# Mutating a minibinder against ribosomal protein uL18

The target was uL18 from Pseudomonadota, a large ribosomal subunit protein that binds 5S rRNA. The site spanned a β-sheet and its neighbouring loops and helices.

Target sequence: MLTNYERRKFRVRNHIEASNKGGRPRLVVSRSNKNIYAQLIDAKGKVLCSFSTLNFEDNKKANKKTNGTEKAKFVGQEFAKICLKNGVKEVVFDKGAYIYNGRVKALAEACREAGLQF

Starting 73-residue minibinder: SEEEEAIERLVELLRGGESLDKMDRPIKALFKANSEEIFEKTIREINENGDTSSYMVQMIIGMFEYMLNKLDQ

In silico complex, binder last:
Amino acid sequence: MLTNYERRKFRVRNHIEASNKGGRPRLVVSRSNKNIYAQLIDAKGKVLCSFSTLNFEDNKKANKKTNGTEKAKFVGQEFAKICLKNGVKEVVFDKGAYIYNGRVKALAEACREAGLQF
Amino acid sequence: SEEEEAIERLVELLRGGESLDKMDRPIKALFKANSEEIFEKTIREINENGDTSSYMVQMIIGMFEYMLNKLDQ
């Protein structure tokens, strides 16, 4: 029953309250063979926002040799912009069981360069 | 329609707890529709038929919400 406007409004409100109530949100990384995903999860387990390599539509305007590490960097840059735009700067980086290298590392370093603190 | 089939496939995959690797095609197809109506319908169908306590389900919803926000700009 929620309209598009109401859905966006609730997401913004939940984001602000999470920053104030449950400590720092978690930046959770997930991978597939072809894609990398980032999501911001508050202390109550609500996903506040997410972004992935699937979200950028310019896969033709980018050079075709863009590898998974470069794509992960882009995801980190855009995800960090989304977080900052919504008032989230300090996060806990949660790579789960992944090894900190390759795509995971590229995403994390891009997030730090864009202004996220963890 | 092609979009409705992609929505049904995505919901089926999410209900089955399938890997992210299998979701690339239906998600990409729906993003290509580049339509507020399609993005809203996708979110609605996932909310109605998926396990919304799942981080994966919520992550997919968030990706479609990003696309809706892009259309408003």

Nothing was tested at the bench: every structure and every effect on binding was a model's prediction.

At the start, the binder's helix 2 lay against target Ser32, Asn33, Asn35, Tyr37 and Leu54, while helix 4 crossed the sheet. Each variant was built on, and compared with, the best design so far, called the incumbent.

## 1. L20F

The predicted binding outcome for L20F, relative to the starting design, was a loss. Leu20, in binder helix 2, had packed against target Tyr37, but the variant could not be placed reliably. A rigid phenyl ring may have fitted there less well than leucine.

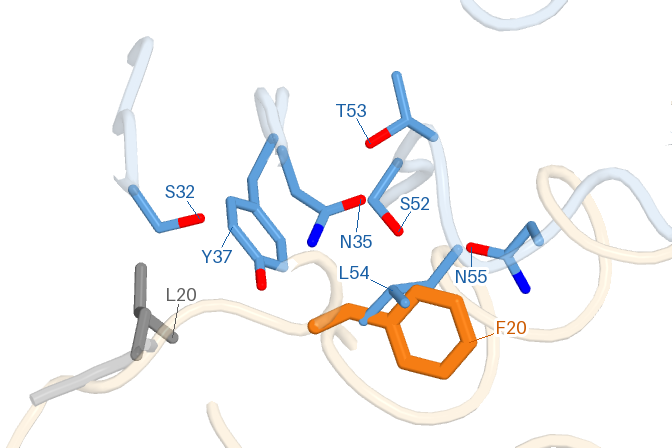
L20F overlaid on the earlier pose near target Tyr37 and Leu54, with the old side chain gray, the new one orange and target residues blue. Only one of the repeated predictions is pictured each time, with dashes for its possible hydrogen bonds; only those that persist from model to model count as bonds in the text.

## 2. Y55Q+G62Q

Following Y55Q+G62Q, the modelled complex showed impaired binding. In binder helix 4, Tyr55 had rested on target Ile41 and Gly45, and Gly62 had grazed target Ser50. No dependable pose emerged, and neither glutamine could be blamed separately.

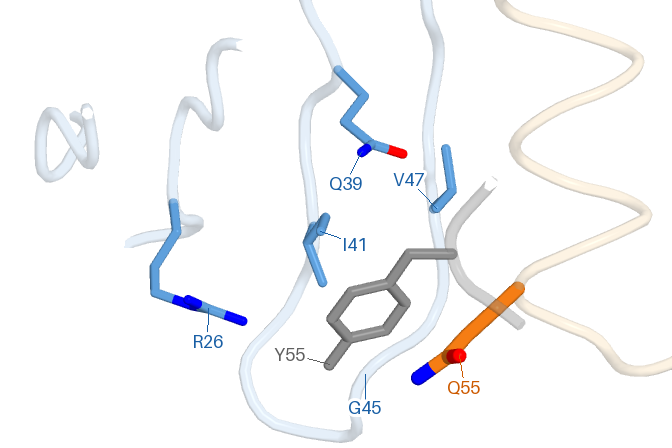
Y55Q overlaid on the earlier pose, beside target Arg26, Ile41 and Gly45.

## 3. K28R

With K28R, the binder's predicted affinity rose. Lys28 in helix 2 had no lasting partner, whereas arginine packed against target Leu54. Its longer reach and flat guanidinium group probably offered more packing surface. This variant became the incumbent.

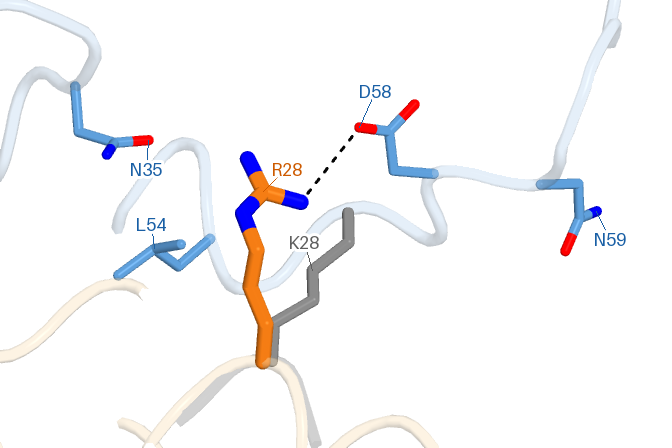
K28R with target Asn35, Leu54 and Asp58.

## 4. D21Y+Y55L

For D21Y+Y55L, the computed outcome was a large loss against the incumbent. Binder Asp21 had hydrogen-bonded to target Ser32 and Asn33, and binder Tyr55 had covered target Ile41 and Gly45. The variant found no convincing pose, perhaps because both patches were disturbed at once.

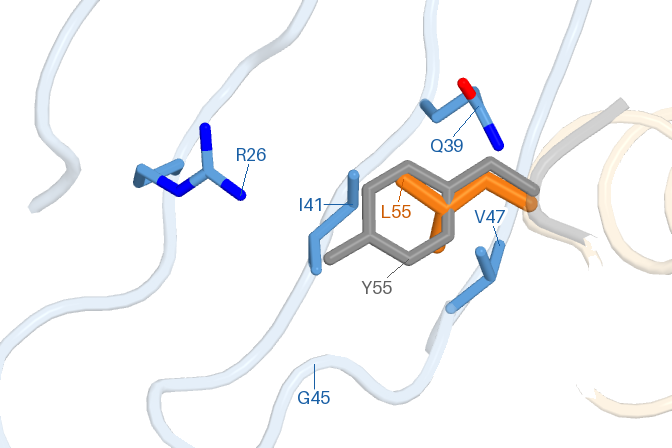
Y55L near target Gln39, Ile41 and Gly45.

## 5. A29I

After A29I, modelled binding was severely impaired. Ala29 in binder helix 2 had made no steady target contact, so contacts did not explain why the pose became uncertain. Bulky, β-branched isoleucine may have disturbed the binder's own helix or packing.

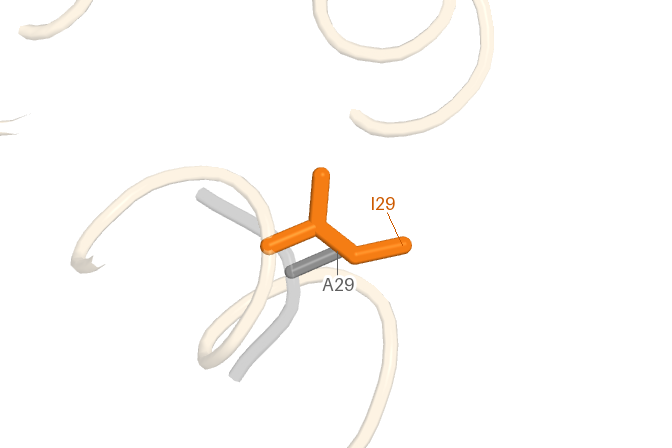
A29I, with no target residue close enough to draw.

## 6. M59F+E65F

When the binder carried M59F+E65F, its expected affinity fell sharply. Its Met59 had nestled among target Tyr37, Gln39 and Ser50, and its Glu65 had formed a salt bridge with target Arg11. No reliable pose remained. Crowding at the sheet, loss of the charge, or both could have been responsible.

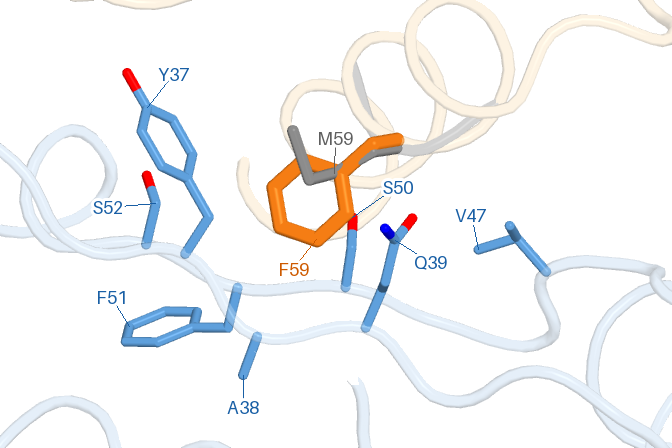
M59F overlaid on the earlier pose, among target Tyr37, Gln39 and Ser50.

## 7. G62Q

The predicted result of G62Q alone was a large loss. Binder Gly62 had just brushed target Ser50, and with glutamine the placement became uncertain. Having no side chain probably let helix 4 lie close to the sheet.

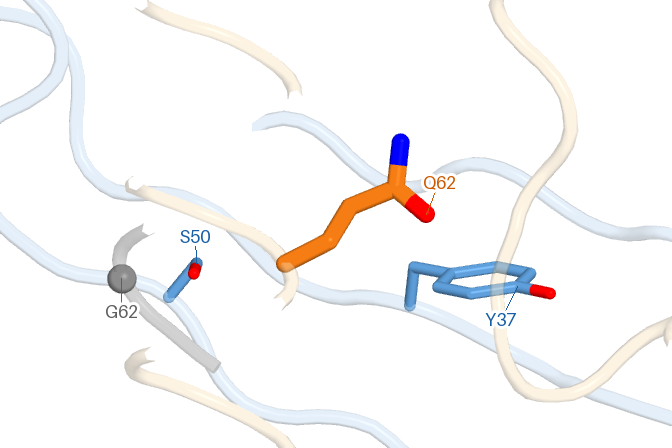
G62Q overlaid on the earlier pose, beside target Tyr37 and Ser50.

## 8. D72M

Following D72M, the complex showed weaker computed binding. Asp72, near the binder's C-terminus, had touched target Tyr5 and formed a salt bridge with target Arg8. Uncharged methionine kept neither contact. Packing also disappeared between binder Arg28 and target Leu54, and between binder Leu68 and target Arg8.

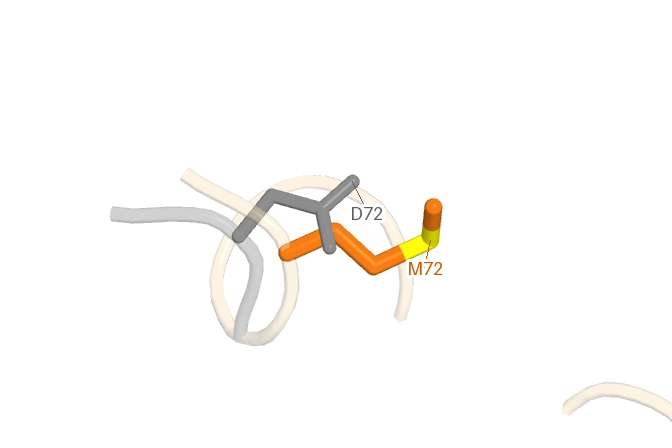
D72M with the old binder overlaid on the new pose and no target residue close enough to draw.

## 9. Y55Q

With Y55Q alone, predicted affinity dropped steeply. The mutation removed the ring that had lain on target Ile41 and Gly45, and no trustworthy pose was found. In this background, glutamine apparently could not substitute for it.

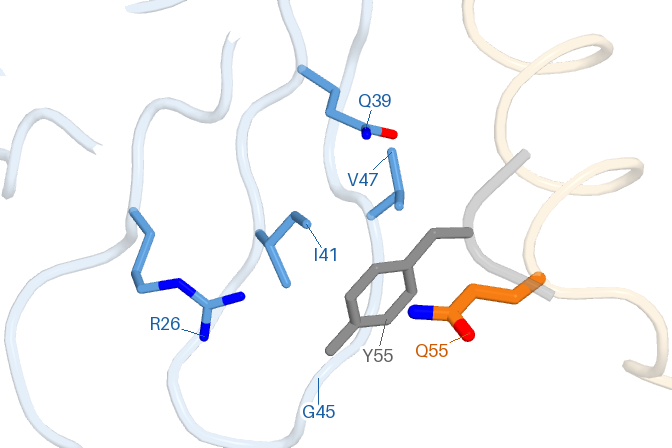
Y55Q overlaid on the earlier pose, near target Gln39, Ile41 and Gly45.

## 10. D21A

Compared with the incumbent, D21A gave a large loss in modelled binding. Alanine could not supply aspartate's side-chain hydrogen bonds to target Ser32 and Asn33, and the binder had no well-defined position. This suggested that the carboxylate anchored helix 2 to that loop.

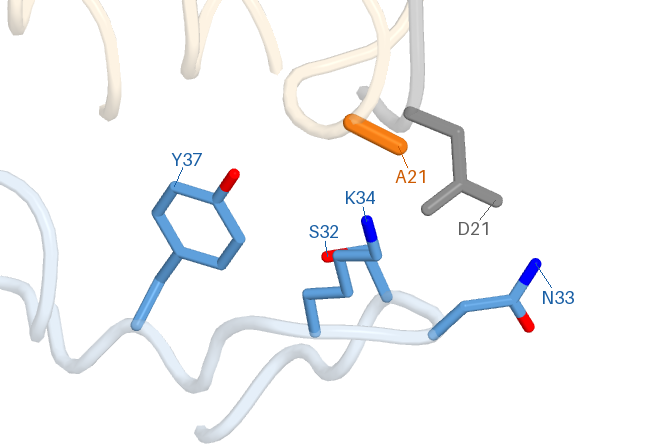
D21A overlaid on the earlier pose, beside target Ser32 and Asn33.

## 11. D72V

After D72V, predicted binding was greatly impaired, and the pose was unresolved. Like methionine, valine lacked the charge that had paired with target Arg8. Its poor helix-forming tendency may have added to the cost.

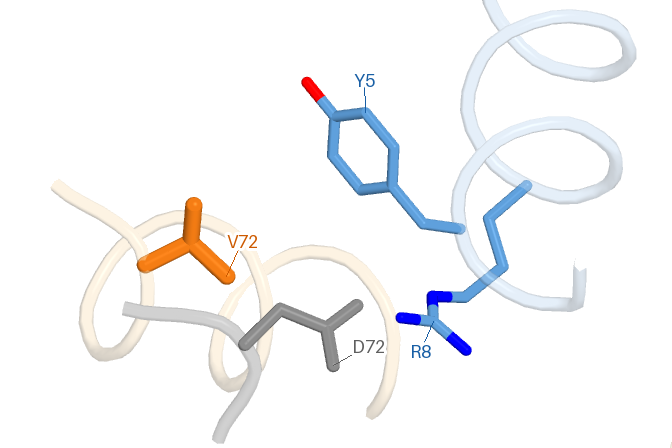
D72V overlaid on the earlier pose, with target Tyr5 and Arg8.

## 12. Y55Q+N69E

Carrying Y55Q+N69E, the binder had far lower expected affinity. Its Asn69 had only skimmed target Tyr5 and Arg8. Although glutamate might have attracted that arginine, the pair gave no credible pose, much like Y55Q alone.

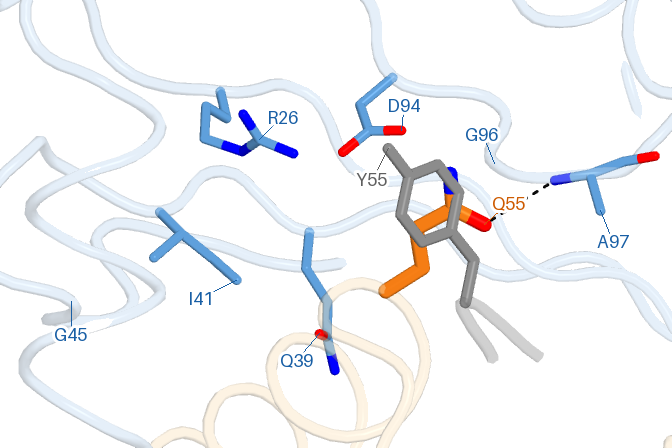
Y55Q with target Arg26, Gln39, Ile41 and Asp94.

## 13. Y55Q+V57T

The predicted outcome for Y55Q+V57T was a large gain over the incumbent. Binder Gln55 packed against target Gln39 and Ile41, where tyrosine had met Ile41 and Gly45. Binder position 57 made no steady target contact as either valine or threonine.

Since Y55Q alone had fared badly on the same incumbent, V57T made the difference in this pairing, though its contacts did not reveal how. It may have adjusted helix 4 so that glutamine could settle on this partly polar patch. V57T was never tried alone. Both mutations joined K28R in the incumbent.

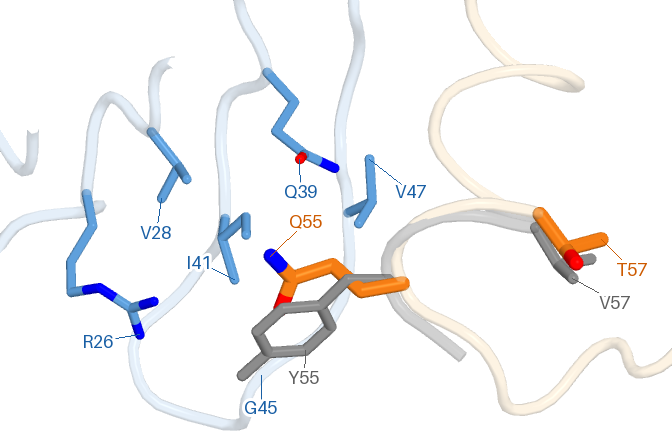
Y55Q+V57T with target Gln39, Ile41 and Val47.

## 14. F31M

Following F31M, the modelled complex showed improved binding. Phe31 in binder helix 2 had packed against target Leu54 and Asn55, which methionine only grazed. Elsewhere, binder Asp24 gained a hydrogen bond to target Ser32, and binder Met59 and Glu65 gained packing on target Ser50 and Arg11, respectively. Binder Asp72 lost its contact with target Tyr5.

A slimmer, more flexible side chain may have let the surrounding interface seat better. F31M was carried forward.

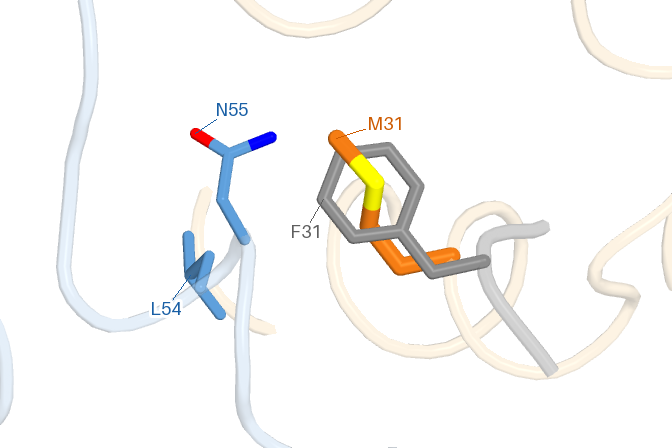
F31M beside target Leu54 and Asn55.

## 15. G62Q

With G62Q on the updated incumbent, computed affinity fell sharply. Glycine had lightly touched target Arg13 and Ser50, whereas glutamine packed on target Cys49 in a shifted pose. Binder Lys32 reached target Asp58, and binder Gln58 hydrogen-bonded to the backbone of target Val47, but binder Glu65 lost its salt bridge to target Arg13. The added bulk seemed to force a poorer fit despite the new contacts.

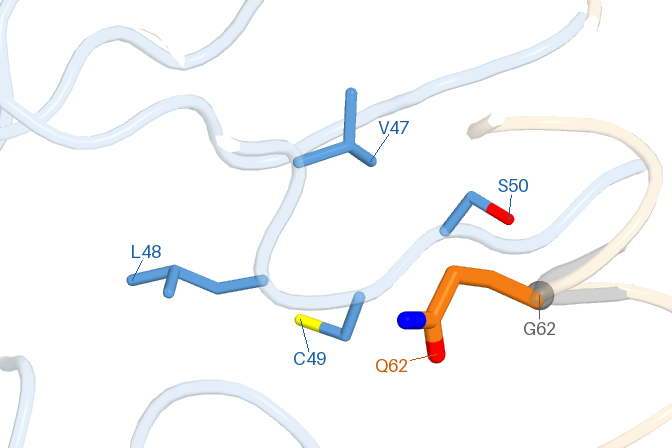
G62Q near target Cys49 and Ser50, with the old binder overlaid on the new pose.

## 16. M67S+N69S

Against the incumbent, M67S+N69S was a predicted loss. In binder helix 4, Ser67 hydrogen-bonded to target Asn55, which methionine had only brushed, while Ser69 gave up a faint contact with target Asn14. The pose moved, and binder Glu65 lost both target Arg11 and Arg13, which plausibly outweighed the new bond.

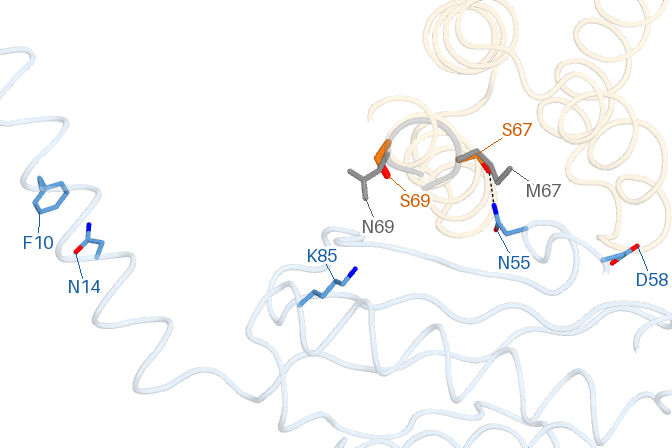
M67S+N69S with target Asn14 and Asn55.

## 17. K32R+G62Q

After K32R+G62Q, modelled binding was much weaker. Binder Arg32 packed on target Asp58, where lysine had lacked a stable partner. As with G62Q alone, binder Gln62 met target Cys49, binder Gln58 bonded to target Val47, and the salt bridge to target Arg13 vanished. The arginine evidently did not rescue the glutamine.

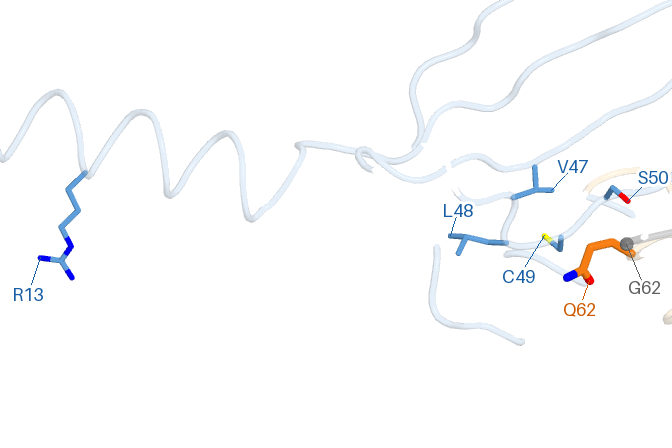
G62Q with target Arg13, Val47 and Cys49.

## The final design and what uL18 wants

The best design was variant 14, carrying K28R+F31M+Y55Q+V57T. Its predicted binding was far better than the start's, and its interface was modelled with confidence.

Final sequence: SEEEEAIERLVELLRGGESLDKMDRPIRALMKANSEEIFEKTIREINENGDTSSQMTQMIIGMFEYMLNKLDQ

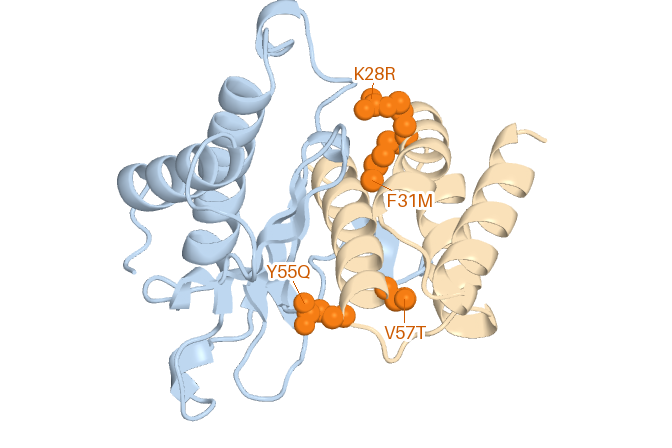
The final complex, with the target pale blue, the binder pale orange and side chains that differ from the start as orange spheres.

On binder helix 2, the predictions favored short hydrogen-bonding acids: Asp21 at target Ser32 and Asn33, and Asp24 at target Ser32, Asn35 and Tyr37. Aliphatic Leu20 and Ile27 flanked them, covering target Tyr37 and Leu54. Binder Arg28 added packing on that leucine and a salt bridge to target Glu57, while flexible methionine was preferred to phenylalanine at binder position 31. From helix 3, Glu36 paired with target Arg7.

On binder helix 4, the favored design spread hydrophobic Met59, Met63 and Tyr66 across target Tyr37, Ser50, Phe51, Leu54 and Asn55, with binder Gln58 on target Val47. It kept tiny Gly62 by the sheet and acidic Glu65 beside target Arg11 and Arg13. Glutamine at binder position 55 was favored only alongside Thr57.

The predictions argued against added bulk at binder positions 20, 29 and 62, against removing Asp21, and against hydrophobic replacements for Asp72, although that aspartate was not among the final contacts. New contacts did not pay off when the salt bridge to target Arg13 was lost along the way.